# Mutating a minibinder against a TaqI-like specificity domain protein

The binder covered a surface made mostly of loops, with a polar, partly charged patch beside a more hydrophobic one. This surface belongs to a TaqI-like C-terminal specificity domain-containing protein from Halolamina pelagica, and the sequence shown may be just one domain of it.

Target: MFVVDEDEVAPQLEDWTYPTTSGKQLRINDGPDSGQVFISAYNEDGNLPPEDELGAFGDWAELNRDRLEDRSCVKKHGKRWYAWHENPPMEDILQPKLVCKDITESPHFWRDDTGEVVPRHSVYYLIPEESVEMKELQEYLNGPDATAWLEANCQRAANGFLRMQSTVLKQLPVPQEFGESHQAKLTEL

Starting minibinder, 63 residues: PTWQERVKAFVESSERYRLEEFDDYVRVYKKGTDEYVSIEDDEKMIEDLENVLRMVFGEPLLQ

Backbone model:
Amino acid sequence: MFVVDEDEVAPQLEDWTYPTTSGKQLRINDGPDSGQVFISAYNEDGNLPPEDELGAFGDWAELNRDRLEDRSCVKKHGKRWYAWHENPPMEDILQPKLVCKDITESPHFWRDDTGEVVPRHSVYYLIPEESVEMKELQEYLNGPDATAWLEANCQRAANGFLRMQSTVLKQLPVPQEFGESHQAKLTEL
Amino acid sequence: PTWQERVKAFVESSERYRLEEFDDYVRVYKKGTDEYVSIEDDEKMIEDLENVLRMVFGEPLLQ
Repeated sequence: MFVVDEDEVAPQLEDWTYPTTSGKQLRINDGPDSGQVFISAYNEDGNLPPEDELGAFGDWAELNRDRLEDRSCVKKHGKRWYAWHENPPMEDILQPKLVCKDITESPHFWRDDTGEVVPRHSVYYLIPEESVEMKELQEYLNGPDATAWLEANCQRAANGFLRMQSTVLKQLPVPQEFGESHQAKLTEL
Repeated sequence: PTWQERVKAFVESSERYRLEEFDDYVRVYKKGTDEYVSIEDDEKMIEDLENVLRMVFGEPLLQ
């Protein structure tokens, strides 16, 4: 898949893009608004249209066909030449969510309040229960108690990096008013 | 060298890991498994890549 600056997207492709962020971009921008999109054929329910329904994406993809067909998911796994390596869980992804880096010097959580941003390879996302006020949950998760707990319980490299594993995140003490969250990580774009 | 070249050089010198390259990140696998981690252009991470990989794969850390 191709990640481009939002301002560089041809007008006819605008309906075939999703805002996106990586872990590095979350830190640089202090949030999920990276100014970048990726160009994709997947619709919002995670389905991939047949080749004759691709519209402007199909024209763009044909110009990039050699590059797209060269990917291992196409060559080795027989997927359609414009498919992602894994089918994206778009119903999960396209919801209001909190995001964090998977490997980071210090824990920090950001909000995607509109649910429009598709996180990439270095990002965990947490989908709270619908009743949860995400700003309040974010404030707790970025607060001193949660931060200290994560720093004490996450695996740590010698250079200070922490691994924000879902198994550790599931054990994080959270006040009961925030309920439980679904936690996941997109593995491939 | 680029950051990708530095990661590749380390991984290819190792008997423990293999890599898969993407446009803006690299996937590093533990050999013989499907376990992997995505490495981005982060100079501090790349300067001490082995310890990061050991952390991720549950291997003894270097001190």

The binder's loops and third strand met the target around Lys24, Arg120, His121 and Ser122. Its second helix lay against the target's Ile103 and the stretch from Gln155 to Arg163.

All structures and binding effects here were computed, and none was measured. Each variant was made from the best design so far, called the template, and compared with it. Mutations always refer to the binder.

## 1. Asp24Met + Tyr36Leu

Asp24, in a loop, formed a salt bridge with the target's Arg120, while Tyr36, on the third strand, grazed the target's Thr187. Predicted affinity was far lower. The model could not place the variant reliably. Methionine cannot keep a salt bridge, but either mutation could have been responsible.

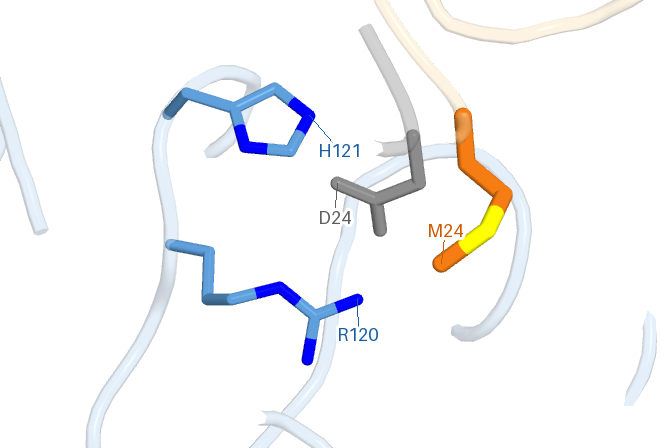
Asp24Met overlaid on the template's pose near Arg120 and His121, with the old side chain gray, the new one orange and target residues blue. Here and below, any dashes link polar atoms that lie close in one sampled model; the text follows the consensus of the predictions, so the two can differ.

## 2. Asn51Tyr

Asn51, in the second helix, rested against the target's Ala158. The variant ranked far worse than the template. Its position on the target was uncertain, leaving no contacts to explain the drop.

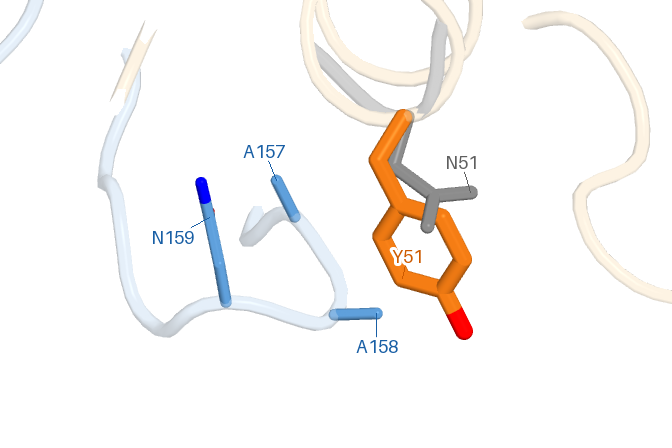
Asn51Tyr superimposed on the template's pose beside target Ala157, Ala158 and Asn159.

## 3. Asp48Ala + Val56Pro

Both positions lay in the second helix. Asp48 touched the target's Asn159, and Val56 met the target's Arg163 through packing and a backbone hydrogen bond. This pair scored far below the template, with no dependable binding mode. Proline may have distorted the helix, although its effect was not separated from alanine's.

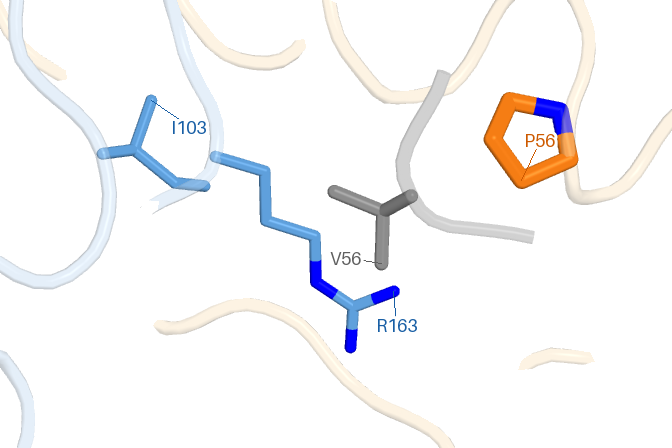
Val56Pro overlaid on the template's pose near target Ile103 and Arg163.

## 4. Met55Glu

Met55 nestled among the target's Gln155, Arg156, Ala157, Leu162 and Arg163. By the model, the glutamate variant was far less likely to bind, and no clear complex emerged. Despite the nearby arginines, this site probably favored nonpolar packing over a negative charge.

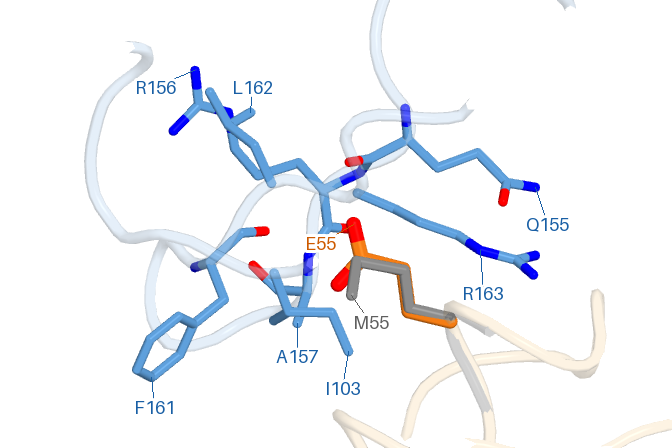
Met55Glu superimposed on the template's pose among target Ile103, Gln155 to Ala157 and Phe161 to Arg163.

## 5. Met55Phe

Phenylalanine replaced the same methionine, which packed against the target's loop from Gln155 to Arg163. Predicted affinity was lower, and the placement was again doubtful. Hydrophobicity alone seemed insufficient, perhaps because a rigid ring cannot adapt to the site as methionine can.

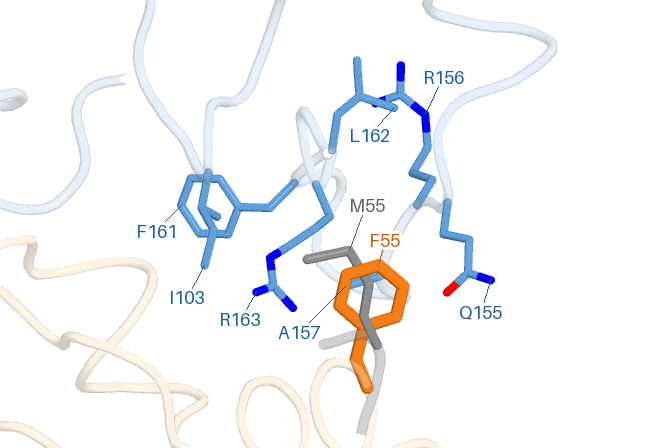
Met55Phe with target Ile103, Gln155 to Ala157 and Phe161 to Arg163.

## 6. Tyr25Met + Tyr36Arg

Tyr25, in a loop, leaned on the target's His121, and Tyr36 had only slight contact with the target's Thr187. The variant ranked far worse and could not be docked convincingly. Two aromatic rings were removed together, so neither could be singled out.

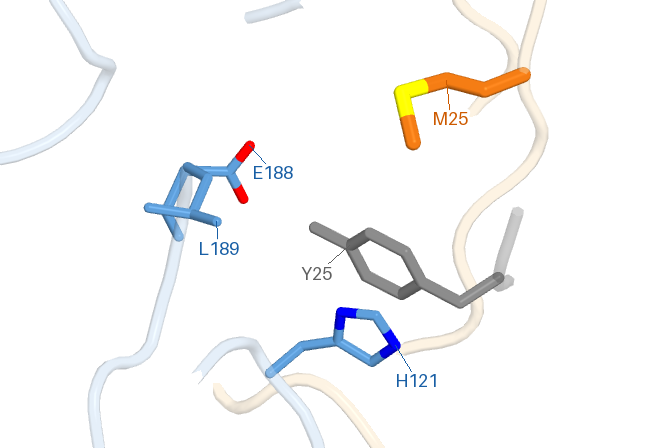
Tyr25Met overlaid on the template's pose near target His121, Glu188 and Leu189.

## 7. Asp48Asn

Asp48 sat against the target's Asn159, and this mutation removed its charge while keeping its shape. The variant scored above the template and replaced it.

Asn48 still touched Asn159. Elsewhere, the binder's Val52 gained contact with the target's Phe161, while its Asn51 lost contact with the target's Ala158. A neutral amide may have been easier to accommodate than a carboxylate at the edge of the hydrophobic patch.

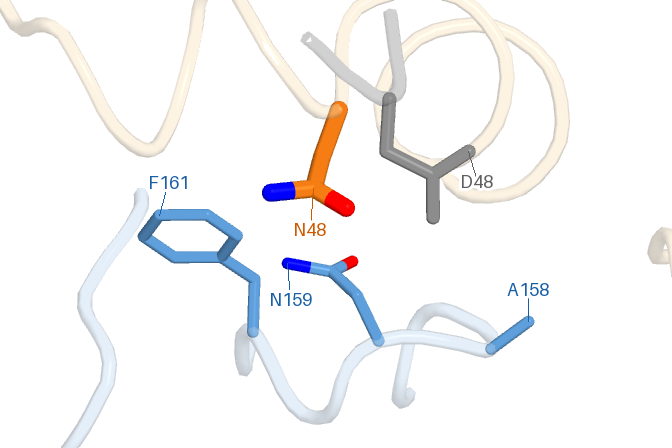
Asp48Asn beside target Ala158, Asn159 and Phe161.

## 8. Tyr25Thr

In the new template, Tyr25 packed against the target's His121 and hydrogen-bonded to the backbone of the target's Thr187. Threonine gave a lower predicted affinity. It kept the His121 contact but lost the hydrogen bond, probably because it was too short. A new bond from the binder's Ser38 to the target's Glu188 did not appear to compensate.

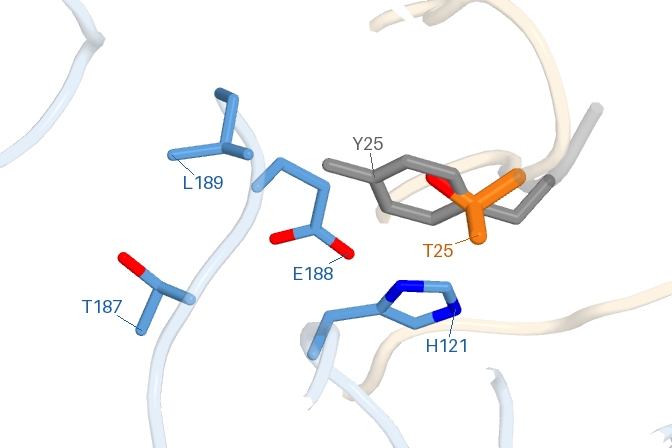
Tyr25Thr with target His121, Thr187, Glu188 and Leu189.

## 9. Met45Ile + Leu61Gln

Met45, in the second helix, contacted the target's Ile103. Leu61, in the binder's tail, only brushed the target's Arg156. The variant ranked better, and both mutations were carried forward.

Ile45 reached the target's Phe161 as well as Ile103. Gln61 settled against the target's Ala157 and Ala158, hydrogen-bonding to the latter's backbone. Either the added hydrophobic packing or the anchored tail could have helped, and neither was tested alone.

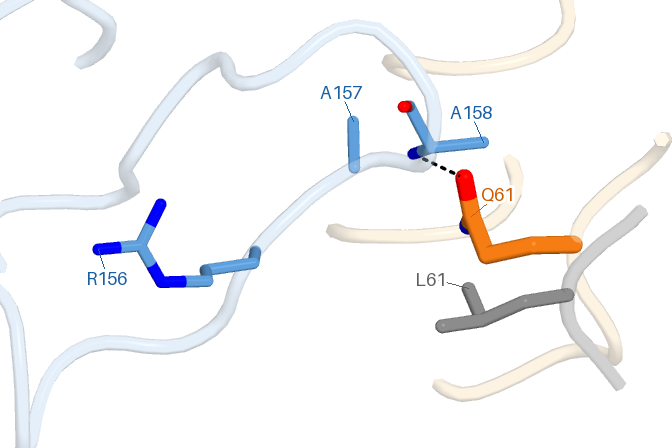
Leu61Gln beside target Arg156, Ala157 and Ala158.

## 10. Asp24Asn + Glu40Met

Asp24 now touched the target's Met1 and hydrogen-bonded to its backbone. Glu40, also in a loop, bonded to the backbone of the target's His121 and Ser122 and to the serine's side chain. Predicted affinity fell steeply, and the model found no reliable arrangement. Methionine could not have maintained Glu40's polar network, a plausible cause, though Asp24Asn may have contributed.

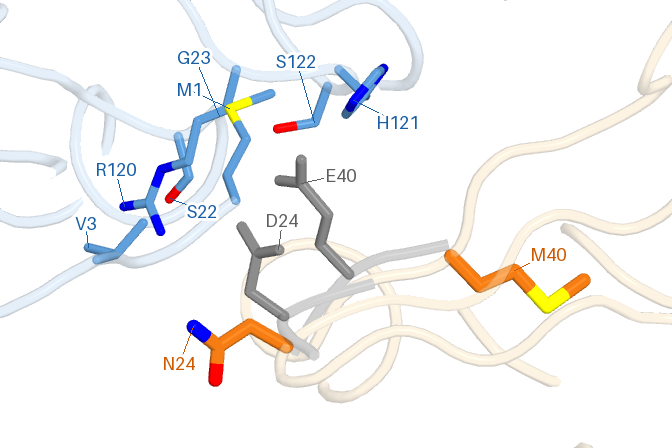
Glu40Met and Asp24Asn overlaid on the template's pose near target Met1, Val3, Ser22, Gly23 and Arg120 to Ser122.

## 11. Tyr36Pro + Asn48Gln

In this template, Tyr36 hydrogen-bonded to the target's Glu86. Asn48 bonded to the target's Asn159 and packed against both it and Phe161. The variant was far less likely to bind, by the model, and its pose was unresolved. Proline may have disrupted the strand, or the longer glutamine may have misplaced its amide.

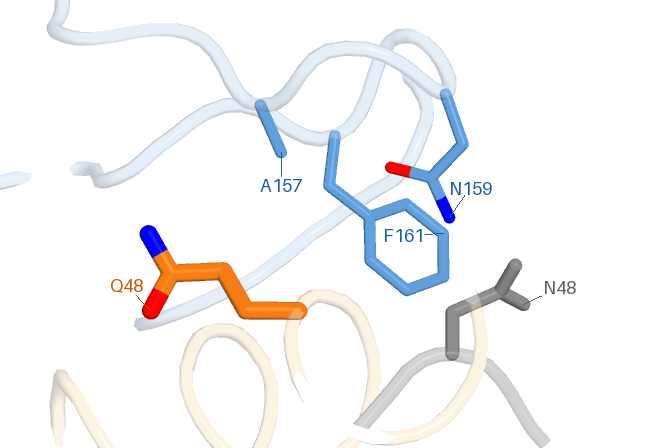
Asn48Gln superimposed on the template's pose near target Ala157, Asn159 and Phe161.

## 12. Met55Leu + Val56Ala

Met55 now contacted the target's Ile103 and Phe161 alongside its earlier partners, and Val56 still lay against the target's Arg163. The pair scored below the template.

Leu55 retained much of the packing but lost the target's Ile103 and Leu162, along with a backbone hydrogen bond to Gln155. Ala56 kept only the backbone bond to Arg163. The shorter side chains probably filled this region less well, though their separate effects were unknown.

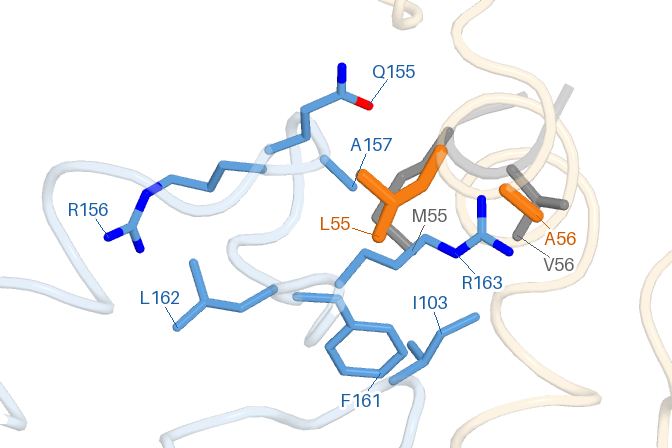
Met55Leu and Val56Ala with target Ile103, Gln155 to Ala157 and Phe161 to Arg163.

## 13. Asp41Val

Asp41, in a loop, made only glancing contact with the target's Lys24. The variant ranked worse. Valine was just as peripheral, so direct contacts explained little. The loop may have shifted, since the binder's Glu40 lost its bond to the target's His121 backbone and the binder's Asp42 lost contact with Lys24.

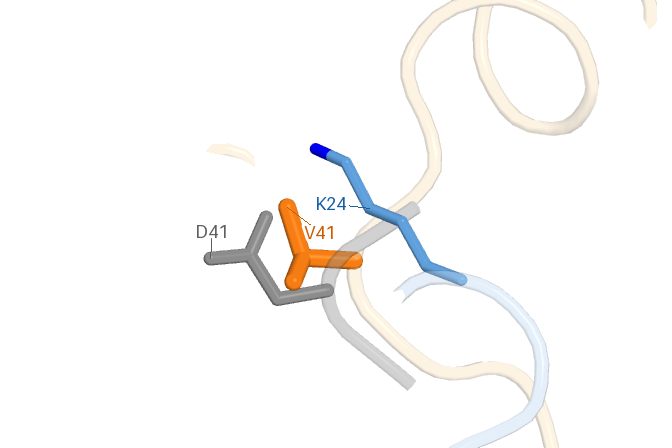
Asp41Val beside target Lys24.

## 14. Tyr36Asn

This mutation changed only Tyr36, the hydrogen-bond partner of the target's Glu86. Predicted affinity was much lower, with no trustworthy pose. Every variant replacing this tyrosine had fared badly, and this one isolated the effect. The ring may have positioned the hydroxyl for Glu86, supported the binder's own fold, or both.

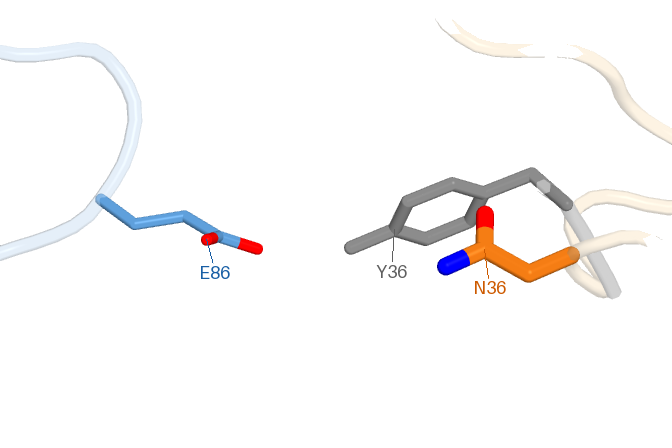
Tyr36Asn overlaid on the template's pose near target Glu86.

## 15. Ser38Gly

Ser38, on the third strand, sat against the target's His121. The glycine variant scored far below the template, and the model could not settle on a complex. Glycine would remove that contact and might also loosen the strand leading to the binder's Glu40.

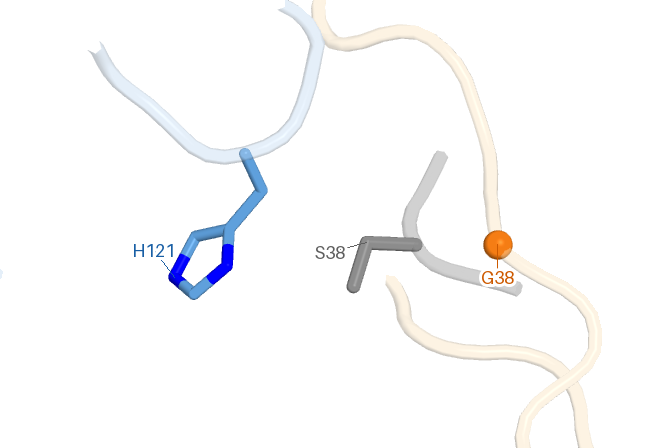
Ser38Gly superimposed on the template's pose near target His121.

## 16. Arg27Glu

The binder's Arg27, on its second strand, hydrogen-bonded to the target's His85 and formed a salt bridge with the target's Glu86. Reversing the charge left predicted affinity about the same, and the template was kept. Glu27 lost both interactions and merely skimmed His85. They apparently contributed little, a reminder that a modelled salt bridge can be dispensable.

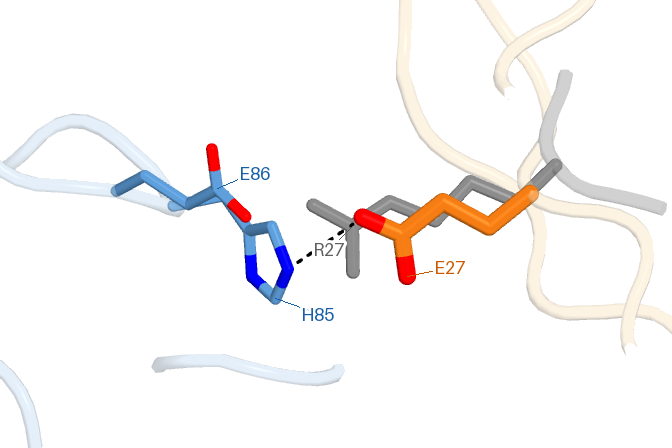
Arg27Glu with target His85 and Glu86.

## 17. Asn51Tyr

Asn51 now lay only loosely near the target's Ala157, Ala158 and Asn159. With tyrosine, predicted affinity was higher, and the variant became the template.

Tyr51 packed against Ala158 and Asn159, its ring probably covering surface that asparagine scarcely reached. The same mutation had ranked far worse in variant 2, so its value seemed to depend on the intervening changes at binder positions 45, 48 and 61.

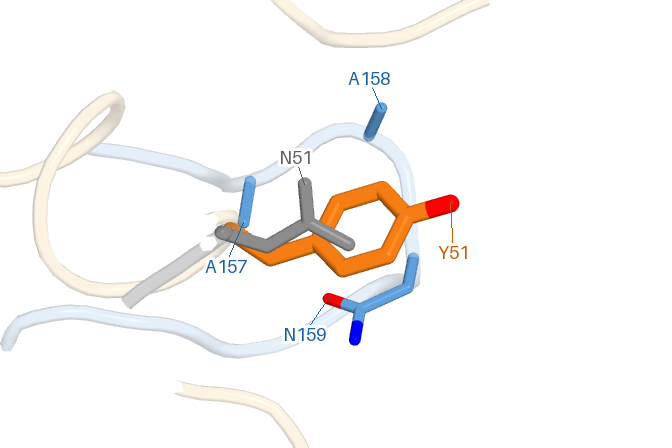
Asn51Tyr beside target Ala157, Ala158 and Asn159.

## The final design and what the predictions favored

The best design carried Met45Ile + Asp48Asn + Asn51Tyr + Leu61Gln. It ranked far better than the start, with a confidently modelled interface.

Final sequence: PTWQERVKAFVESSERYRLEEFDDYVRVYKKGTDEYVSIEDDEKIIENLEYVLRMVFGEPQLQ

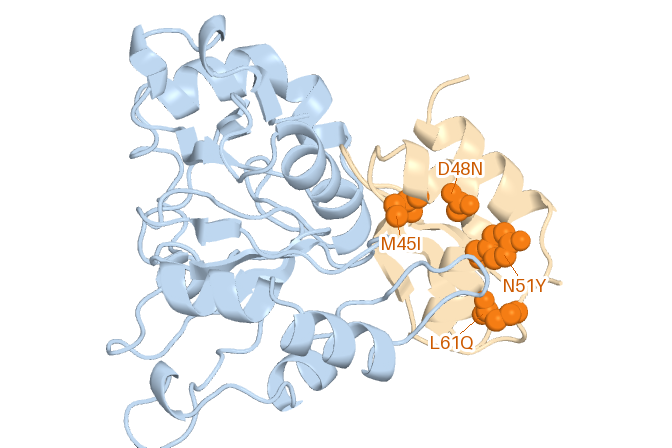
The final complex, with the target pale blue, the binder pale orange and side chains that differ from the start as orange spheres.

Around the target's Ile103, Phe161 and Arg163, the predictions favored close nonpolar packing from the binder's Ile45, Val52, Val56 and especially the flexible Met55. Along the target's Ala157 to Asn159, they favored uncharged side chains: a short amide at binder position 48 and, with the other mutations present, tyrosine at 51. Glutamine at 61, introduced together with Ile45, supplied a hydrogen bond to the target's backbone.

On the polar side, the preferred binder kept Tyr25 and Ser38 against the target's His121, Glu40 bonded to the target's His121 and Ser122, and Tyr36 and Asp41 in place. Its Arg27 tolerated a charge reversal.

The predictions argued against a negative charge or rigid ring at binder position 55, shortening Tyr25 or Tyr36, glycine at 38 and valine at 41. Prolines in the helix or strand and replacement of Asp24 or Glu40 also looked risky, although these were tested only alongside other mutations.